Designing a minibinder against the Toprim domain of RecR

Target, the Toprim domain of recombination protein RecR from Orientia tsutsugamushi: STIAVVESVADLWALERSKVFKGWYHVLGKTLSAVSGNDAVNSLKLPKLLNRIREYKVQEIILATNSTIDGQMTAFFVIDYLKDENLKISKLASGIP

Starting minibinder, 83 residues: GERERVVDFLREARDEADDPEVRELAALMLRVLETKRSDAVINFPLSYRNKKTGKTYYLYADVRFYPDGSWEVLSLEIYERDQ

Here is the predicted structure of the unmutated complex.
Amino acid sequence: STIAVVESVADLWALERSKVFKGWYHVLGKTLSAVSGNDAVNSLKLPKLLNRIREYKVQEIILATNSTIDGQMTAFFVIDYLKDENLKISKLASGIP
Amino acid sequence: GERERVVDFLREARDEADDPEVRELAALMLRVLETKRSDAVINFPLSYRNKKTGKTYYLYADVRFYPDGSWEVLSLEIYERDQ
Repeated sequence: STIAVVESVADLWALERSKVFKGWYHVLGKTLSAVSGNDAVNSLKLPKLLNRIREYKVQEIILATNSTIDGQMTAFFVIDYLKDENLKISKLASGIP
Repeated sequence: GERERVVDFLREARDEADDPEVRELAALMLRVLETKRSDAVINFPLSYRNKKTGKTYYLYADVRFYPDGSWEVLSLEIYERDQ
């Protein structure tokens, strides 16, 4: 199974309209620049993402945040958070085809 | 080789980019290169303006990570922009 990590519901719908992706979504709801203080992990709901990965034995994460600096920071923050997990991670330029 | 070019680019951006957020992103990218230990293909796009030279540089790299912590560059473009 595969989870696509997106910044917003609008990004989810853009990916759904493309009909290329068949999987589950994790909607971050904000970027790192919108997170106050030391609470980025909870603000981006990363413990929930990690629990889902482990509980459902998710095999792949696709990072589909925007190409802005905020989106890239957020993507790499998530990659670092998941650094010890045995799963496939993909993040490619220009978003998902 | 290409690994060194990617690492050198990111180090320069971390140290010399005029935008502090770009410096932080470069540092995080370097951390990922140092610590990632899983099957992954990750794009590393970064643009920064060097505060000492005023020139803008671009990195576009696709990197393949392996579970043993090793990684290799699948594709690489680095270029500078005139002003």

The site on the target consisted mainly of a helix (Ile69 to Leu82), the following loop (Lys83 to Leu87) and a strand (Lys88 to Lys91), with Leu92 and Ala93 just beyond. All structures and binding effects described here were computed, and none was measured. Each trial made changes to the binder that was then the running best.

1. The change p.Asn43Leu + p.Asp62Arg was disfavored by the calculation relative to the starting design. It made a polar position in the binder's first strand hydrophobic and reversed a charge in its second. Neither design could be placed reliably on the target, so no contacts explained the result, and the starting design stayed the running best.

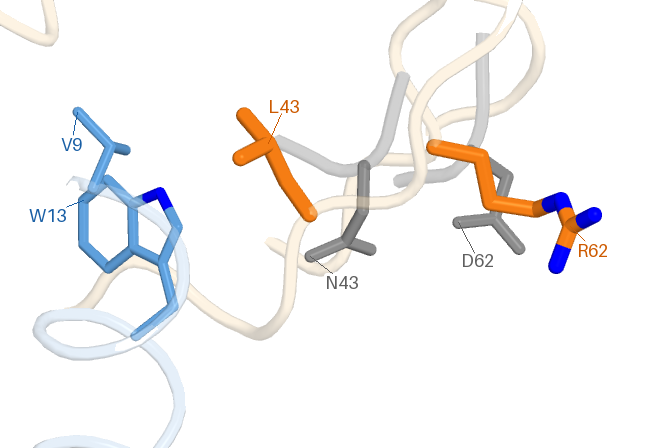
Close-up of p.Asn43Leu + p.Asp62Arg, the old binder laid onto the new pose, with old side chains in gray, new ones in orange and target Val9 and Trp13 in blue. In every panel, a dashed line is a polar contact in that particular model; a bond that most other predictions lack is treated as absent in the text.

2. With p.Ala40Val, the modelled interaction got weaker, and the change was dropped. Valine generally suits a strand, but this larger side chain in the binder's first strand left the binding mode uncertain, with no dependable contacts to interpret.

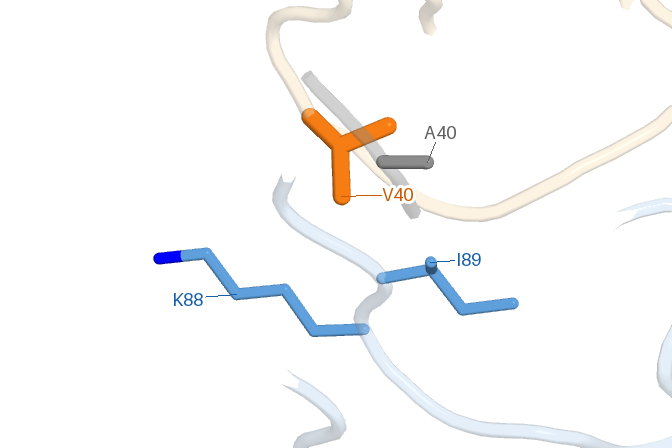
The change p.Ala40Val, with target Lys88 and Ile89.

3. The combination p.Leu28Trp + p.Ile42Leu + p.Asn43Val was disfavored by the calculation. It put a bulky aromatic ring on the binder's second helix and altered two neighbors in its first strand. There was still no trustworthy pose from which to read a cause, and the starting design was kept.

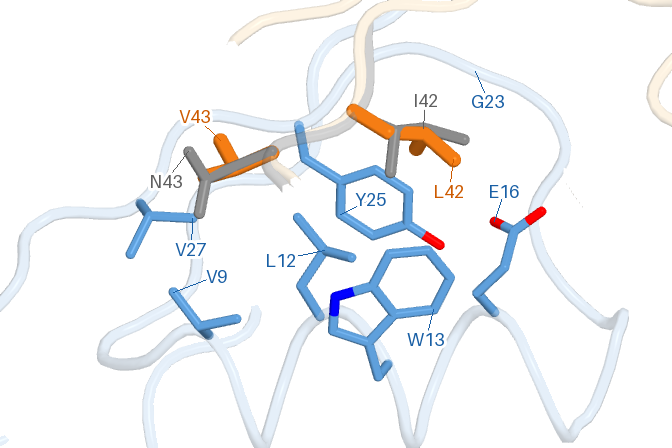
The changes p.Ile42Leu + p.Asn43Val, the old binder laid onto the new pose, with target residues including Leu12, Trp13 and Tyr25.

4. With p.Glu21Lys, the modelled interaction got stronger, and this design became the running best. The binder now had a defined position, in which Lys21 on its second helix lay against target Ile69 and formed a salt bridge with target Asp70. The original glutamate would probably have been repelled by that aspartate, whereas lysine offered both an opposite charge and a long aliphatic stem for the isoleucine.

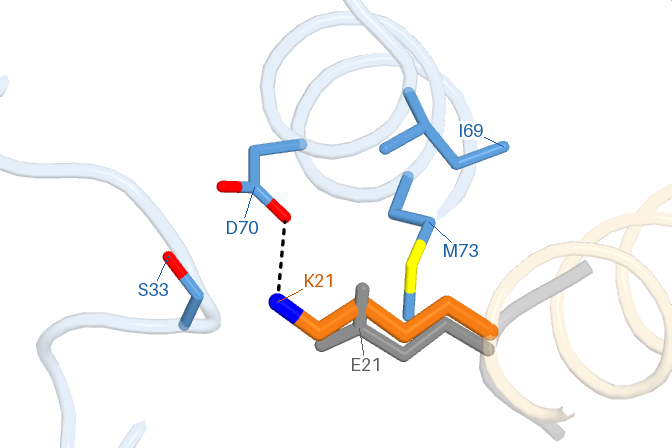
The change p.Glu21Lys, with target Ser33, Ile69, Asp70 and Met73.

5. The set p.Glu24Asp + p.Leu25Met + p.Asn43Glu was strongly disfavored by the calculation and was discarded. In the running best, binder Glu24 rested on target Met73, binder Leu25 fitted against target Ile69, Gln72 and Met73, and binder Asn43 hydrogen-bonded to target Lys91. The variant had no reliable pose. A poorer fit between the helices was plausible, but no single change could be blamed.

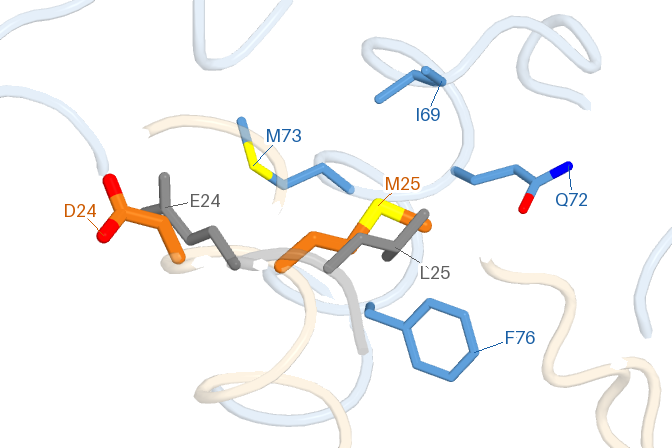
The changes p.Glu24Asp + p.Leu25Met, with target Ile69, Gln72, Met73 and Phe76.

6. After p.Phe44Lys, the modelled interaction got much weaker. Phe44, in the binder's first strand, had packed against target Phe76, and with lysine there the binder's placement became uncertain. Replacing an aromatic ring with a flexible, charged side chain probably broke up a hydrophobic contact that helped seat the binder. Phenylalanine was retained.

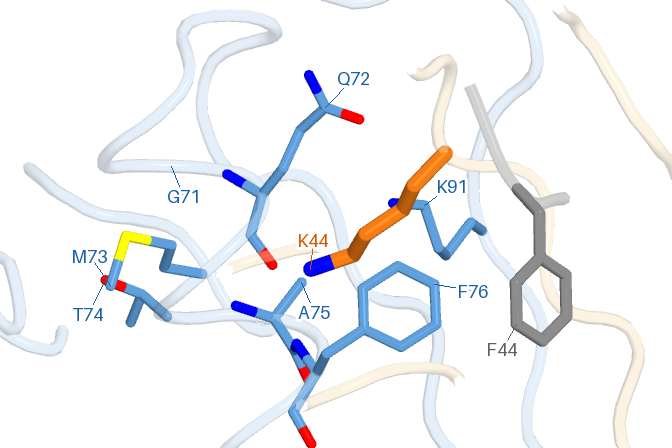
The change p.Phe44Lys, the variant laid onto the earlier design's pose, with target residues including Gln72, Phe76 and Lys91.

7. For p.Lys36Tyr + p.Asp39Asn + p.Asn43Leu, the modelled interaction was far weaker, leaving the running best in place. Previously, Lys36 in the binder's loop lay on target Ile79, binder Asp39 grazed target Leu87, Lys88 and Ile89, and binder Asn43 hydrogen-bonded to target Lys91. The variant had no dependable pose, so the effects of removing two charges and an amide could not be separated.

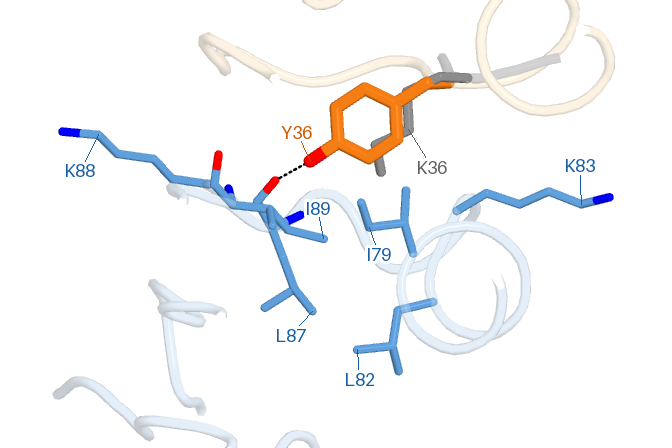
The change p.Lys36Tyr, with target residues including Ile79, Lys83 and Ile89.

8. The change p.Arg37Lys was favored by the calculation and carried forward. Both side chains were positive and only brushed target Lys83, so the contacts of this loop position did not explain the gain. Elsewhere, binder Leu28 gained packing against target Asp80, while target Ile89 gained contact with binder Lys36 and a backbone hydrogen bond with binder Asp39. Binder Ser38 lost its bond to the backbone of target Glu85. The benefit may have come from this resettling.

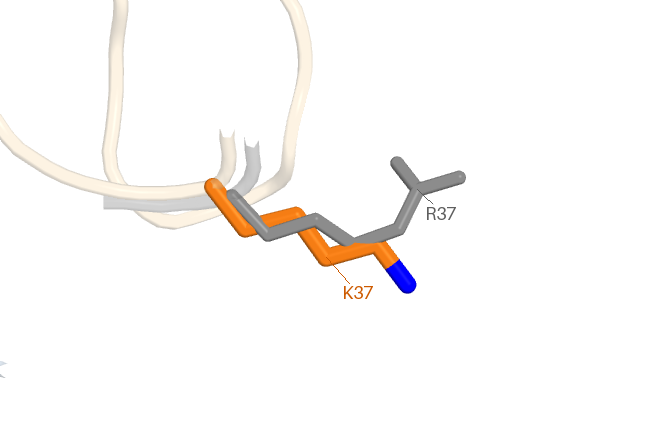
The change p.Arg37Lys, with no target residue near enough to be drawn.

9. With p.Leu28Val, the modelled interaction got much weaker, and leucine was kept. From the binder's second helix, Leu28 had reached target Phe76, Phe77 and Asp80, whereas the valine variant could not be positioned with confidence. Valine is shorter and less suited to a helix, and either property could have loosened the fit against the aromatic patch.

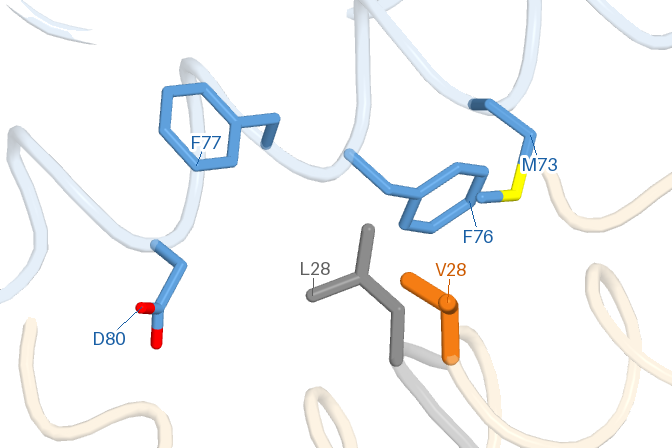
The change p.Leu28Val, with target Met73, Phe76, Phe77 and Asp80.

10. The combination p.Glu24Gln + p.Ser38Asn + p.Ser47Ala was strongly favored by the calculation and became the running best. Binder Ser38 had only skimmed the target loop, whereas Asn38 hydrogen-bonded to the backbone of target Leu82, Lys83 and Glu85 and lay against Lys83. Binder Gln24 touched target Met73 more lightly than glutamate had, and binder position 47 made no consistent contact in either form. Binder Lys21 gained packing against target Ile69, and binder Leu28 lost it against target Asp80. The asparagine amide, able to donate and accept hydrogen bonds, was the likeliest contributor, although it was not tested alone.

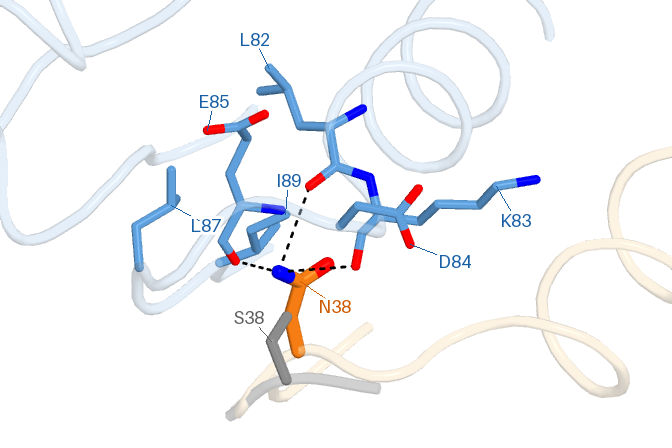
The change p.Ser38Asn, with target residues including Leu82, Lys83 and Glu85.

11. The set p.Leu28Val + p.Ile42Val + p.Phe44Tyr was heavily disfavored by the calculation and was not kept. All three original binder residues contacted target Phe76, with Leu28 also reaching target Phe77 and Ile42 reaching target Ile79 and Lys91. Shortening two side chains and adding a hydroxyl to the third left no reliable pose. Since p.Leu28Val alone had been so costly, this trial said little about the other two changes.

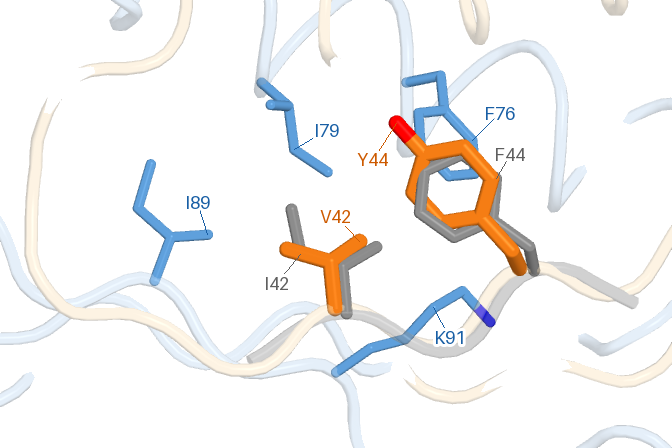
The changes p.Ile42Val + p.Phe44Tyr, with target Phe76, Ile79, Ile89 and Lys91.

12. With p.Lys36Asn + p.Val41Thr, the modelled interaction got stronger, and both changes were carried forward. Binder Asn36 only grazed target Ile79 and Lys83, where lysine had packed against Ile79. Binder Thr41 kept valine's backbone hydrogen bonds to target Ile89 and Lys91. The new contacts arose elsewhere: binder Leu28 and Val32 met target Asp80, and binder Lys37 bonded backbone to backbone with target Lys83. Together, the changes may have let the binder's helix and loop settle closer.

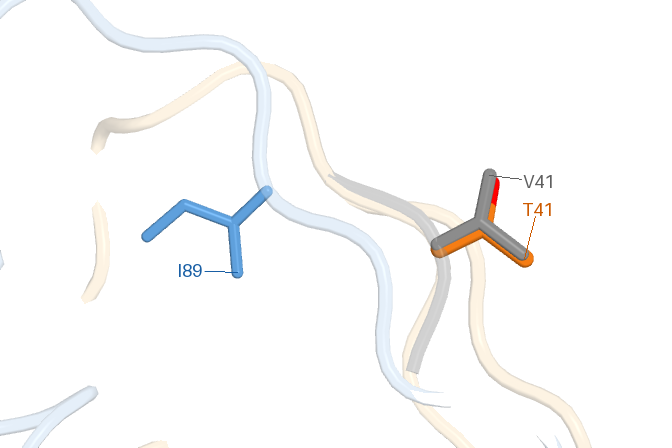
The change p.Val41Thr, with target Ile89.

13. The combination p.Asn36Phe + p.Asn38Arg + p.Asn43Ser made the modelled interaction far weaker and was rejected. Binder Asn36 had made only light contact, but binder Asn38 had bonded to the target backbone at Leu82, Lys83, Glu85, Asn86 and Leu87. Binder Asn43 had paired with the backbone of target Lys91 and rested on target Leu92 and Ala93. The variant's placement was uncertain. Arginine was probably a poor substitute for the compact amide, though the other changes may have contributed.

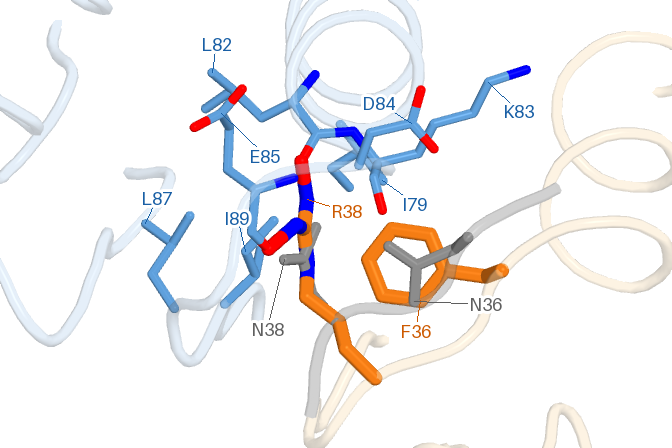
The changes p.Asn36Phe + p.Asn38Arg, with target residues including Ile79, Lys83, Glu85 and Leu87.

14. The change p.Val22Ala left the modelled interaction about the same, so the running best kept valine. On the binder's second helix, Val22 packed against target Ile69, which alanine scarcely reached. Binder Arg31 also ceased to lie near the like-charged target Lys83. Either the valine contact mattered little or the two effects offset each other.

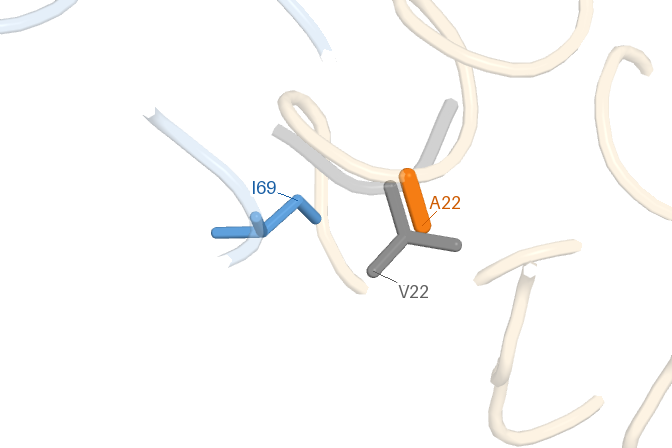
The change p.Val22Ala, with target Ile69.

15. The pair p.Asp39Asn + p.Asn43Pro was disfavored by the calculation and dropped. Binder Asn39 preserved the backbone bonds to target Leu87 and Ile89. Binder Pro43 leaned on target Lys91 but lacked asparagine's hydrogen bonds to it and its contacts with target Leu92 and Ala93. Binder Thr41 also lost its backbone bond to Lys91, and binder Ile42 shifted from target Lys91 to Ile89 and Ser90. Proline has no backbone amide hydrogen, so it probably frayed the strand pairing.

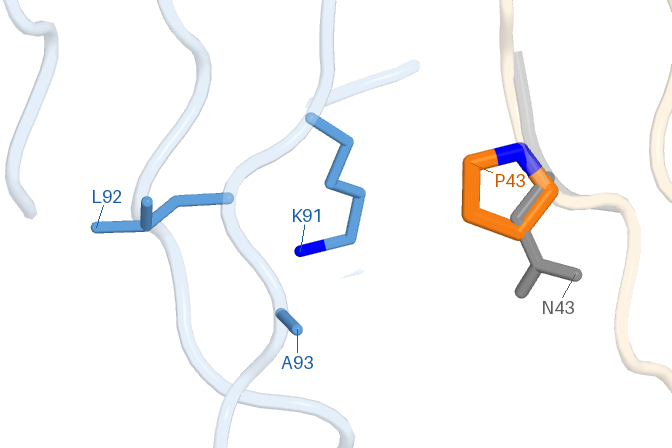
The change p.Asn43Pro, with target Lys91, Leu92 and Ala93.

16. The reversion p.Gln24Glu was neither favored nor disfavored by the calculation, and glutamine stayed. Both binder side chains lay against target Met73, apparently regardless of charge. This suggested that the gain in trial 10 owed little to position 24.

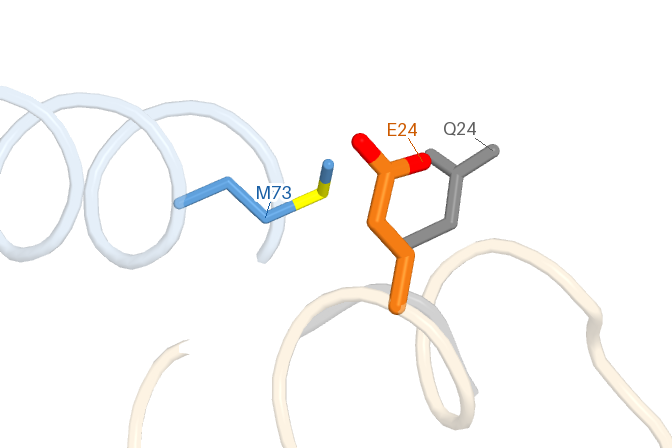
The change p.Gln24Glu, with target Met73.

17. After p.Lys37Glu + p.Thr41Ser, the modelled interaction was essentially unchanged, and the running best stood. Binder Glu37 kept the backbone bond to target Lys83 and the packing against target Asp84, despite bringing a like charge near that aspartate. Binder Ser41 kept the backbone bonds to target Ile89 and Lys91. Both positions bonded through the main chain, which may explain the tolerance.

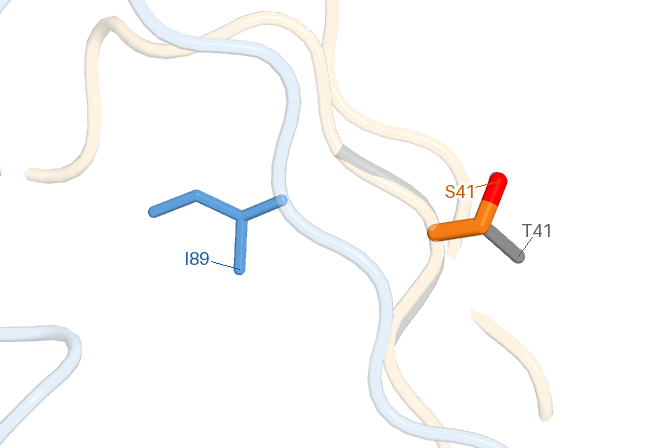
The change p.Thr41Ser, with target Ile89.

The best design overall came from trial 12 and carried p.Glu21Lys + p.Glu24Gln + p.Lys36Asn + p.Arg37Lys + p.Ser38Asn + p.Val41Thr + p.Ser47Ala. The calculation strongly favored it over the starting design and predicted its interface with confidence.

Final sequence: GERERVVDFLREARDEADDPKVRQLAALMLRVLETNKNDATINFPLAYRNKKTGKTYYLYADVRFYPDGSWEVLSLEIYERDQ

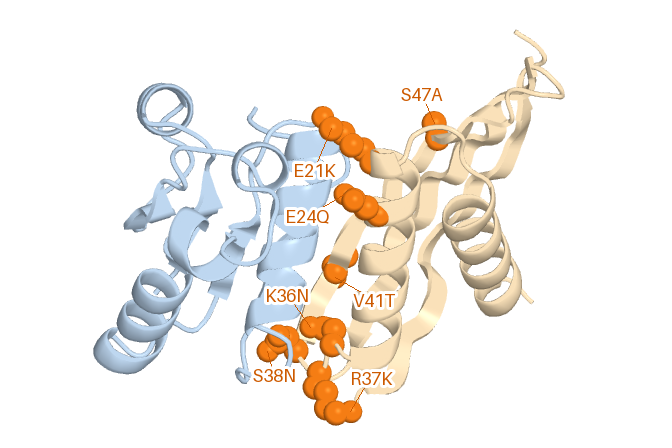
The whole final complex, with the target in pale blue, the binder in pale orange and the side chains that differ from the start as orange spheres.

Along the target helix, the predictions favored a hydrophobic surface flanked by positive charges. Binder Leu25, Leu28, Met29, Val32, Ile42 and Phe44 gathered around target Phe76, while binder Lys21 and Arg31 formed salt bridges with target Asp70 and Asp80, respectively. Single changes gave the clearest support for a positive side chain at binder position 21, the reach of leucine at 28 and a hydrophobic ring at 44.

Along the target loop and strand, the predictions favored hydrogen bonds to the backbone. These came from a compact amide at binder position 38 and from binder residues 39, 41 and 43 pairing with target Leu87, Ile89 and Lys91. In the binder, lysine was preferred to arginine at 37, and Asn36 and Thr41 were favored as a pair. Alanine at 22, glutamate at 24, and glutamate at 37 together with serine at 41 were tolerated.

The predictions argued against glutamate at binder position 21, valine at 28 and lysine at 44. Less directly, they also argued against a long, charged side chain at 38 and proline in the pairing strand. Every trial that replaced binder Asn43 was disfavored, although always alongside other changes, so asparagine remained the best-supported choice there.